# Fitting a nanobody to the helical face of a DUF1508 protein

An isoleucine on a helix of the target, a DUF1508 domain-containing protein from Micromonosporaceae, offered a hydrophobic foothold amid polar and charged neighbours. The binder modelled against it was a nanobody (VHH) of 122 residues.

Target sequence, possibly a single domain of the protein: MIRFEARQDGSGRWRLVSRTRAGADVLAHEAGTPDLLPWRQAVEWLRRGGGEVEVVGTPVEHFHWVLHAADGTVVAESPAVHRDPAVCRIAFTNAERAARTVFGGLREPQASGGRLTRHPARLS

Starting nanobody: EVQLQASGGGFVQPGGSLRLSCAASGATFDDYIMGWFRQAPGKEREFVSAIVIGSRTDHYYADSVKGRFTISRDNSKNTVYLQMNSLRAEDTATYYCAWDPAYGGFSEYGYWGQGTQVTVSS

Predicted complex (target, then binder):
């Protein structure tokens, strides 16, 4: 199950998570900069594409991806959990697919997609 | 329940070729990611290749196998192949196929097949 989680405390923290019975993987989260984009704008770059992805790291430090908007602004990142840069690029593709699944329509998915957890946009 | 069946391993001389197969059963999905990993004795499991199926098909390779290995799939979409050419002693390993339905990037929470042994020796 794909879930979107955002903090309600004004911090700008959010994450996109894949959960199974066995555990959870963080697919994407907010950029590490102090001037964060609103999460809707950040997630839209994942959903629609058009940004530039950069794979950062080494085998020792592990790799993470960084997504840049067209103007160079960092809009989203992954955790540094990938030991291979190709797997990291695949993880970015997974994050795009997950974002399209969670936010693909203008409305919540009906009976087939499961229920989204409380959507933070309604609260902000 | 998803099951992955890897096959096609064997013994081959350096410079030779093998073709591995991984058949998936027990799931229906529109898009999927399947990949090959390998583990030599005493080493960590490492990425070899992946195929990503969606609106288009993308292919990924570890640097150590680029130009020698080719990943593909059959028309039924249930089987992926790894064509391994110009094999070297360093390619000796157990090869595992994996399926990533949960978007986890081949994490421990994904599906892993039993391995098939590839031995490259003169």
């Amino acid at each position: 199950m794909i879930r979107f989680e955002a903090r309600q405390d004004g911090s700008g923290r959010w994450r996109l998570v894949s959960r199974t019975r066995a555990g959870a993987d963080v697919l994407a989260h907010e950029a590490g900069t102090p001037d964060l984009l609103p999460w809707r704008q950040a997630v839209e770059w994942l959903r629609r594409g058009g940004g530039e992805v950069e794979v950062v790291g080494t085998p020792v430090e592990h790799f993470h991806w960084v997504l840049h908007a067209a103007d160079g602004t960092v809009v989203a990142e992954s955790p540094a959990v990938h030991r291979d840069p190709a797997v990291c690029r695949i993880a970015f593709t997974n994050a795009e697919r997950a974002a399209r699944t969670v936010f693909g329509g203008l409305r919540e998915p009906q009976a087939s997609g499961g229920r989204l957890t409380r959507h933070p946009a309604r609260l902000s | 329940e998803v099951q992955l069946q890897a096959s096609g391993g064997g013994f081959v001389q350096p410079g030779g070729s093998l073709r591995l197969s991984c058949a998936a059963s027990g799931a229906t999905f529109d898009d999927y990611i399947m990949g090959w990993f390998r583990q030599a004795p005493g080493k960590e499991r490492e990425f070899v290749s992946a195929i990503v199926i969606g609106s288009r098909t993308d292919h990924y390779y570890a640097d150590s196998v680029k130009g020698r290995f080719t990943i593909s799939r059959d028309n039924s979409k249930n089987t992926v192949y790894l064509q391994m050419n110009s094999l070297r002693a360093e390619d000796t390993a157990t090869y595992y196929c994996a399926w990533d339905p949960a978007y986890g990037g081949f994490s421990e929470y994904g599906y892993w097949g039993q391995g098939t042994q590839v031995t490259v020796s003169s």

Every structure and binding outcome described here came from computation, not from measurement. Residues are numbered sequentially along each chain, not by an antibody scheme.

That isoleucine, Ile90, shared the target's helical surface with Asn94 and Arg97. Nearby lay strand residues, including Ile2 and Asp25, and loops carrying Arg21 and His82. The starting nanobody covered Ile90 with framework and CDR side chains and reached the strands through CDR3. Each trial altered the current lead, the best design up to that point, and was compared with it.

## 1. I33Y + Y103F + F106Y

The binder's Ile33 in CDR1 and Phe106 in CDR3 both rested on the target's Ile90. Tyr103, also in CDR3, lay against Ile2, Leu27, Asn94, Arg97 and Ala98. The variant underperformed severely in silico. The complex could not be modelled with confidence, so no contacts could be read and no one substitution blamed.

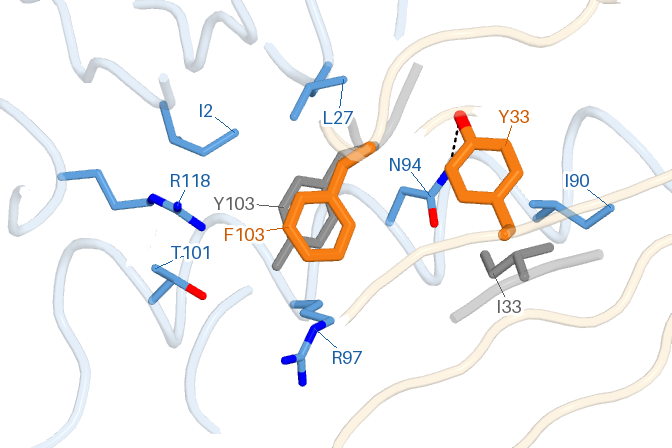
The Y103F and I33Y sites with target Ile2, Ile90, Asn94 and Arg97, showing old side chains in gray, new ones in orange and target residues in blue. Throughout, dashed lines are the polar contacts of just the one model drawn; the text follows the consensus of the predictions, so the two can differ.

## 2. D100E + Y109G

In CDR3, Asp100 hydrogen-bonded to the target's Asn94, while Tyr109 covered Ala22, Gly23 and Ala24. The pair performed about level with the current lead in silico and was not kept. Glu100 found no stable partner and the binder's Ser107 lost its bond to Asp25, but the Gly109 backbone bonded to Arg21 and the binder's Asp31 formed a salt bridge with Arg97. Gains and losses may have cancelled.

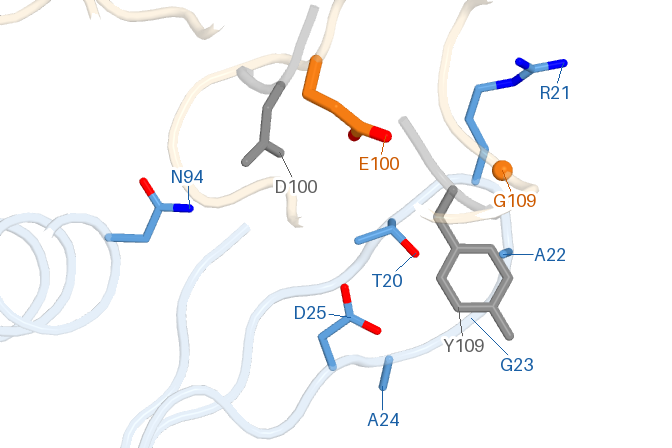
Y109G and D100E beside target Arg21, Ala22, Asp25 and Asn94.

## 3. D100E + G105I + Y109G

The same pair was joined by a substitution at Gly105, a CDR3 residue that only brushed the target's Val87 and Asn94. This design was expected to be a stronger binder and became the current lead, carrying all three substitutions forward.

The pose shifted, and Ile105 settled against the target's Asp25, His82 and Ala91. Gly109 bonded backbone to backbone with Arg21, the binder's Gly104 bonded to Asn94, and the Asp31–Arg97 bridge appeared again. Glu100 sat near the like-charged Asp25. Since the pair alone had been neutral, G105I apparently made the difference, probably by filling space that glycine left empty.

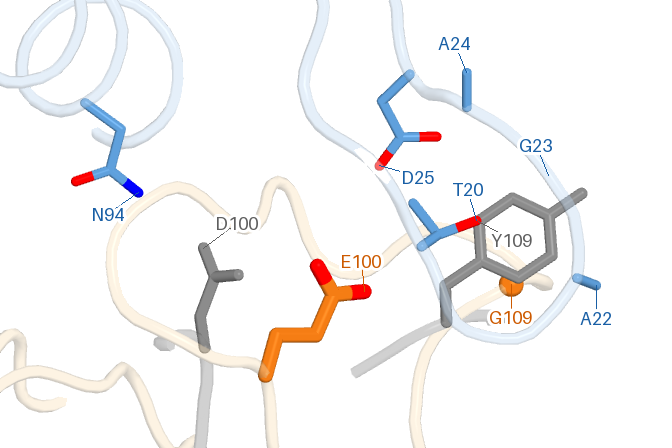
Y109G and D100E with target Thr20, Ala22, Asp25 and Asn94.

## 4. S107F

Ser107 in CDR3 hydrogen-bonded to the target's Asp25. With phenylalanine there, the design underperformed in silico. The ring made no lasting contact, Ile105 left Ala91, and the binder's Asp58 replaced Asp31 as the partner of Arg97. A small hydroxyl probably suited the carboxylate of Asp25 better than a bulky group unable to donate a hydrogen bond.

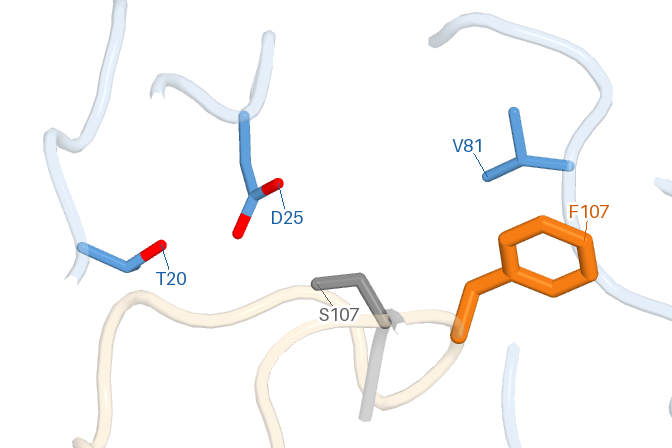
S107F near target Thr20, Asp25 and Val81.

## 5. F106W

In the current lead, the binder's Phe106 only grazed Val87 and Ile90 on the target helix. The tryptophan variant was expected to be a weaker binder. Its larger ring merely skimmed Ile90, and the backbone-to-backbone bond between Gly109 and Arg21 disappeared. The added bulk may have disturbed CDR3 without burying more of the target.

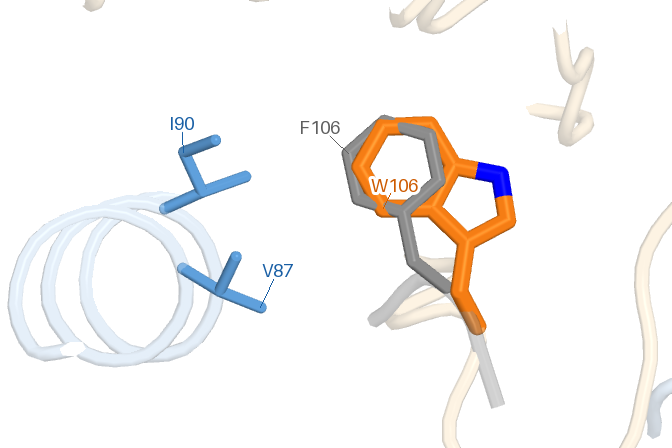
F106W with target Val87 and Ile90.

## 6. G110A

Gly110 in CDR3 hydrogen-bonded through its backbone to the target's Arg21. The alanine variant outperformed the current lead in silico and took its place.

Ala110 kept that bond, and the changes lay elsewhere. The binder's Ile33 regained Ile90, Tyr60 met Arg89 and the Tyr103 backbone bonded to Asn94, while Phe37 left Val87 and Gly109 lost its backbone-to-backbone pairing with Arg21. Alanine allows fewer backbone conformations than glycine, so it may have steadied the loop.

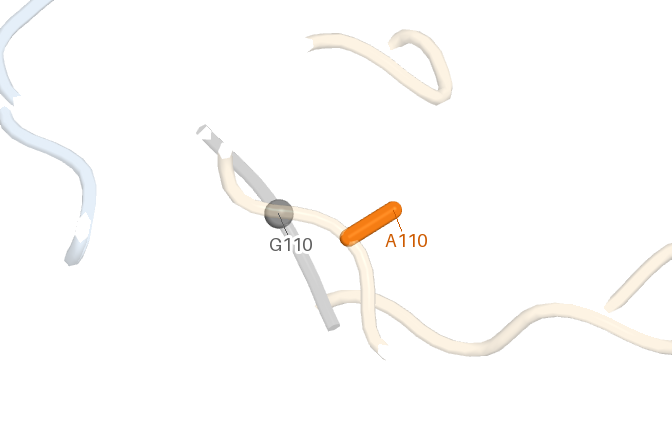
The G110A site, with no target residue close enough to be drawn.

## 7. E100R

The binder's Glu100 lay close to the target's Asp25, a potentially repulsive pairing. Reversing the charge gave a design expected to be a weaker binder. Arg100 did form a salt bridge with Asp25, but the pose shifted, breaking the Asp31–Arg97 bridge and the packing of Ile33 on Ile90 and Tyr60 on Arg89. Despite new contacts, including an Asp58–Arg97 bridge, the local attraction seemingly cost more than it returned.

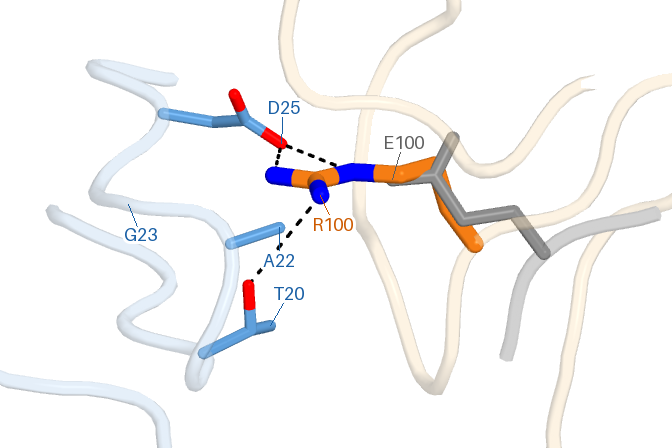
E100R with target Thr20, Ala22, Gly23 and Asp25.

## 8. G104L + E108F

Within CDR3, the Gly104 backbone bonded to the target's Asn94, and Glu108 lightly touched Arg21 and Ala22. The design underperformed by a wide margin in silico. Leu104 kept the bond and reached Thr20, while Phe108 only skimmed the stretch from Ala22 to Asp25. The nanobody moved, losing the Asp31–Arg97 bridge and Ile33's contact with Ile90. Either larger side chain could have displaced it.

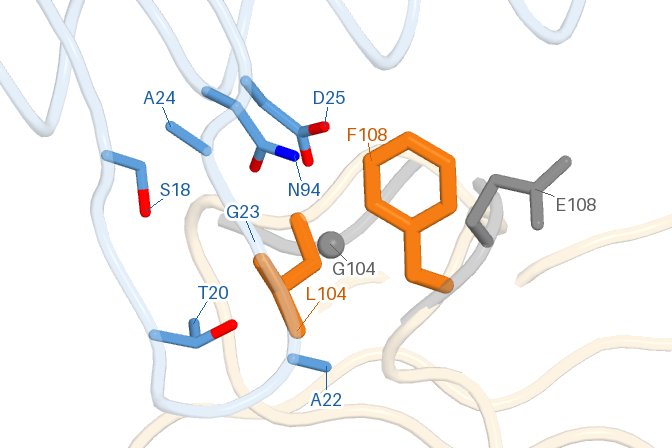
G104L and E108F among target Ser18, Thr20, Ala22, Asp25 and Asn94.

## 9. Y103P + G109D

The binder's Tyr103 packed against Ile2, Asn94, Arg97 and Ala98, with hydrogen bonds to Asn94 and Thr101. Gly109 retained a backbone bond to Arg21. A much weaker binder was expected from this pair.

Pro103 touched only Ile2 and Asn94. Asp109 formed a salt bridge with the target's Arg21, but the binder's Ala110 and Tyr111 lost their hold on that arginine. Removing the aromatic ring and rearranging the Arg21 contacts could each have contributed.

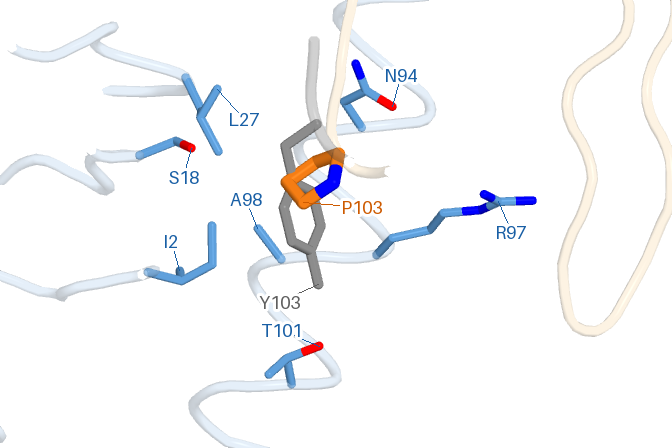
Y103P with target Ile2, Asn94, Arg97, Ala98 and Thr101.

## 10. I33V + D58M

Ile33 in CDR1 leaned on the target's Ile90, and Asp58 in CDR2 had only marginal contact with Thr93. The variant outperformed the current lead in silico, and both substitutions were carried forward.

Val33 only brushed Asn94, and Met58 had no consistent partner. However, the binder's Val52 now packed on Ile90 and the Ala102 backbone bonded to Arg97, although Tyr103 lost its bond to Asn94. The benefit was probably indirect and could not be assigned to either substitution.

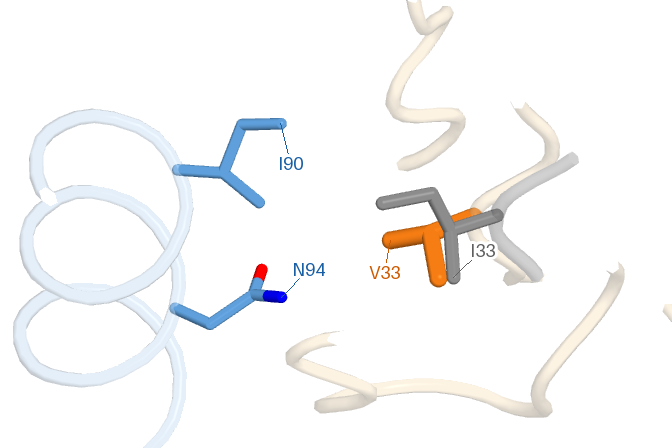
I33V beside target Ile90 and Asn94.

## 11. D31Y + A102D

Both binder positions engaged the target's Arg97, Asp31 in CDR1 by a salt bridge and Ala102 in CDR3 through its backbone. In silico, the variant underperformed. Tyr31 lay against Arg97 and hydrogen-bonded to it and to Asn94, while Asp102 kept the backbone bond without forming a salt bridge. The framework's Phe47 also left Ile90. The new contacts may not have made up for the lost charge pair and packing.

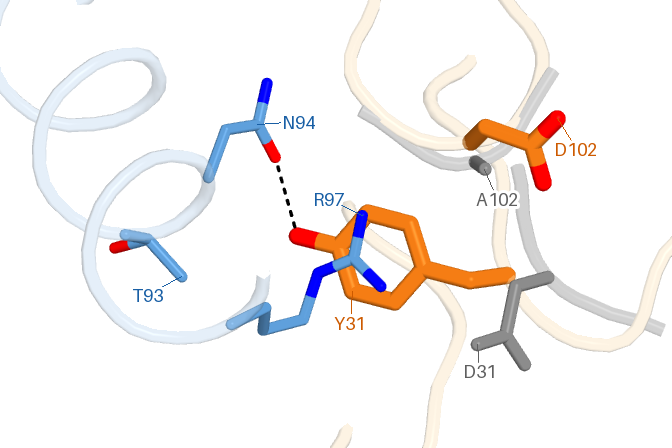
A102D and D31Y with target Thr93, Asn94 and Arg97.

## 12. A102Q + Y103T

The binder's Ala102 bonded to Arg97, and Tyr103 spanned Ile2, Arg97 and Ala98 while bonding to Thr101. This variant was expected to be a far weaker binder. Gln102 packed against Arg97 and made its backbone bond to Asn94 instead, while Thr103 reached only Ile2. Threonine was probably too short to bridge the target's strand and helix, though the glutamine may have shared the blame.

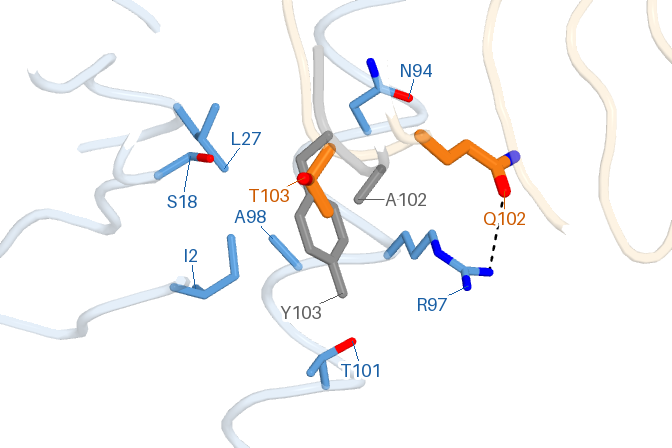
Y103T and A102Q with target Ile2, Asn94, Arg97, Ala98 and Thr101.

## 13. D31Y + T57I + A102D

The substitutions at the Arg97 partners Asp31 and Ala102 returned, together with one at Thr57, a CDR2 residue with no regular target contact. The combination underperformed the current lead in silico. Ile57 found no partner either, and Tyr31 again traded the salt bridge for packing on Arg97. The binder's Val33 gained Ile90, but Phe47 left it, and Tyr60 slid from Arg89 and Thr93 to Ala86. As in trial 11, the lost bridge and disturbed framework contacts were plausible causes.

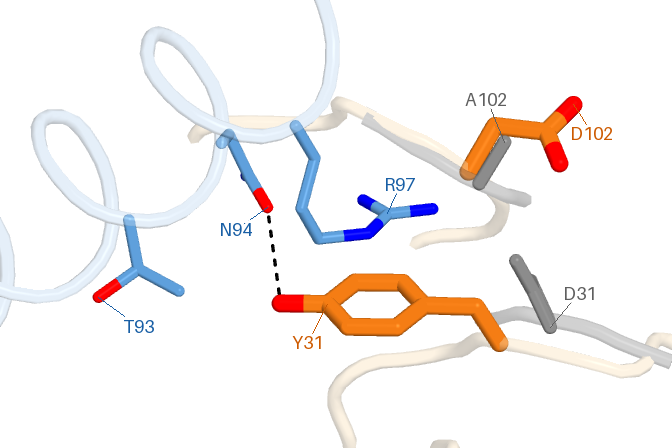
D31Y and A102D near target Thr93, Asn94 and Arg97.

## 14. V33I + I53M + G104Y

Val33 in CDR1 grazed the target's Asn94, Ile53 in CDR2 grazed Arg97, and the Gly104 backbone bonded to Asn94. The result was expected to be a much weaker binder. Ile33 made only light contact, and the Met53 backbone bonded to Arg97 as Ala102 let go of it. Tyr104 engaged Arg19 and Thr20 instead of Asn94, and Ile105 lost Asp25 and His82. The large ring may have pulled CDR3 out of place, although its effect was not isolated.

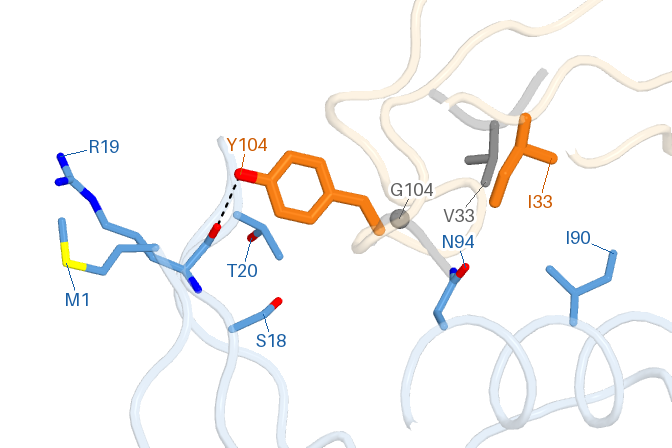
G104Y and V33I with target Arg19, Thr20, Ile90 and Asn94.

## 15. F29S

Phe29 in CDR1 had no persistent contact with the target. Serine left performance essentially unchanged in silico, and the current lead stood. Ser29 likewise stayed clear of the target, and Tyr103 recovered its backbone bond to Asn94. The position appeared to matter little to recognition.

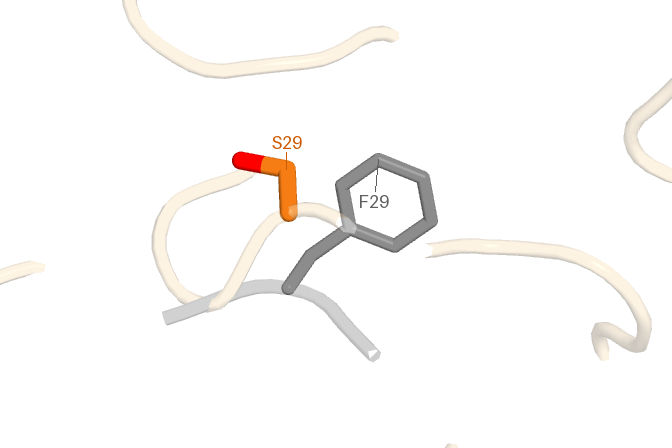
The F29S site, with no target residue near enough to be drawn.

## 16. Y103T + Y111I

Tyr103 lay across the target's Ile2, Arg97 and Ala98 and bonded to Thr101, while the binder's Tyr111 packed on Arg21. Replacing both gave a design that underperformed badly in silico. Thr103 touched Ile2 and Ala98 and bonded to Ser18, but missed Arg97 and Thr101. Ile111 lost touch with the target, and the Ser107–Asp25 and Ala102–Arg97 bonds broke. Aromatic rings lie well along arginine side chains, so either loss could have mattered.

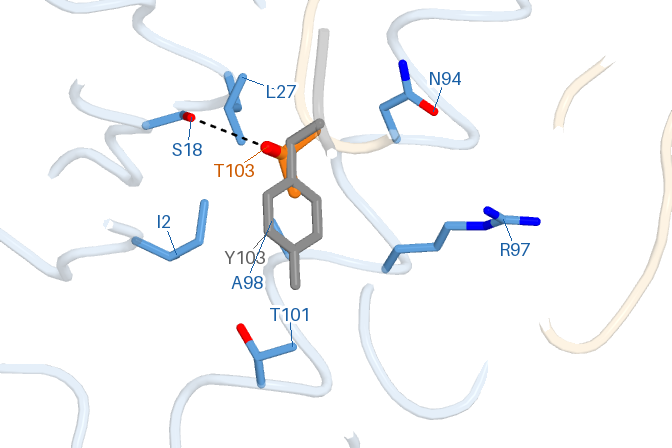
Y103T with target Ile2, Ser18, Arg97, Ala98 and Thr101.

## 17. D31K + I105V + G109L

The binder's Asp31 paired with Arg97, Ile105 sat against Asp25, His82 and Ala91, and the Gly109 backbone bonded to Arg21. A markedly weaker binder was expected. Lys31, now sharing the charge of Arg97, scarcely contacted it. Val105 kept Ala91 but exchanged its other partners for Val87 and Ile90, and Leu109 packed on Thr20 and Ala22 without the Arg21 bond. Ser107 also released Asp25. With so much altered, no single cause stood out.

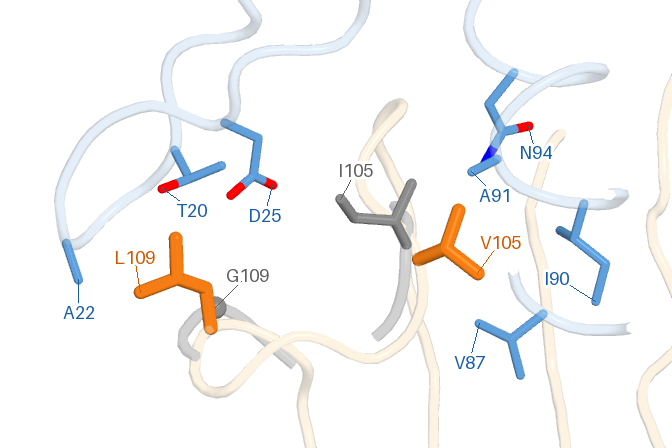
I105V and G109L with target Thr20, Ala22, Asp25, Val87, Ile90 and Ala91.

## 18. G104D

The binder's Gly104 touched the target through a backbone bond to Asn94. Aspartate, introduced alone, underperformed sharply in silico. Asp104 kept that bond, added another to Ser18 and packed on Thr20, but its carboxylate lay near the target's Asp25. Repulsion may have contributed. Since the leucine and tyrosine variants also fared poorly, albeit alongside other substitutions, a broader inference was that this position had little tolerance for a side chain.

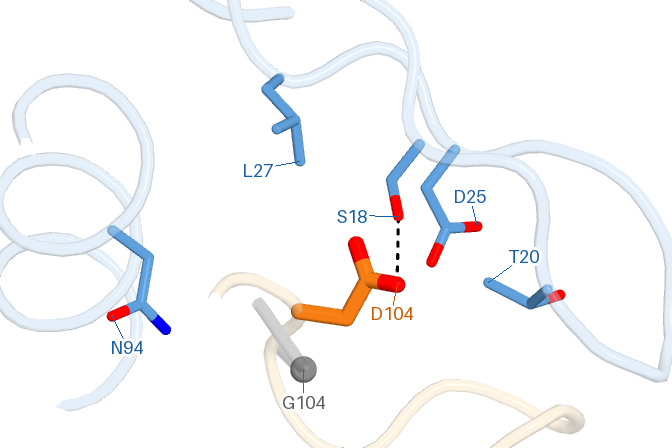
G104D with target Ser18, Thr20, Asp25 and Asn94.

## The final design

The best design overall came from trial 10 and carried I33V + D58M + D100E + G105I + Y109G + G110A. It was expected to be a far stronger binder than the starting nanobody, and its interface was modelled with confidence.

Final nanobody: EVQLQASGGGFVQPGGSLRLSCAASGATFDDYVMGWFRQAPGKEREFVSAIVIGSRTMHYYADSVKGRFTISRDNSKNTVYLQMNSLRAEDTATYYCAWEPAYGIFSEGAYWGQGTQVTVSS

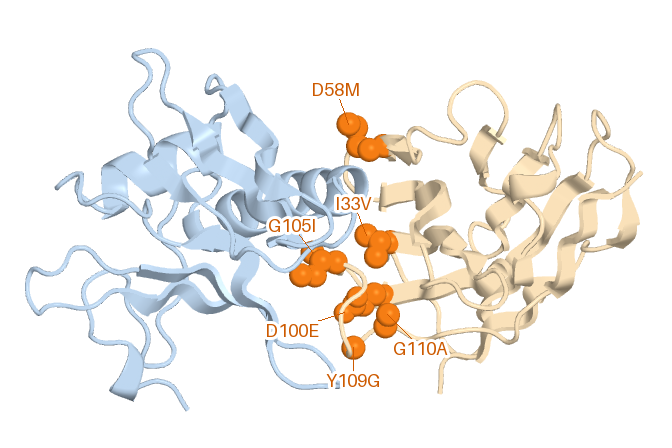
The final complex, with the target in pale blue, the binder in pale orange and side chains that differ from the start as orange spheres.

## What this target wants from a binder

The predictions favored hydrophobic and aromatic cover over the target's Ile90, supplied by Phe47, Val52 and Tyr60, and acidic partners for its arginines, with Asp31 at Arg97 and Glu44 at Arg83. In CDR3, they favored isoleucine at 105 against Asp25, His82 and Ala91, and a small hydrogen-bond donor at 107 for Asp25. Tyrosine at 103 linked Ile2 to the helix, and every design lacking it fared much worse, although each carried other substitutions too.

Backbone bonds completed the modelled interface, with small residues presenting them: Ala102 to Arg97, Gly104 to Asn94, and Gly109 and Ala110 to Arg21, against which Tyr111 also packed.

The predictions argued against replacing Gly104, especially with an acid so near Asp25, and against extra bulk at 106 or 107. They also disfavored arginine at 100, where a new salt bridge came with a shifted pose and the loss of established contacts on the helix.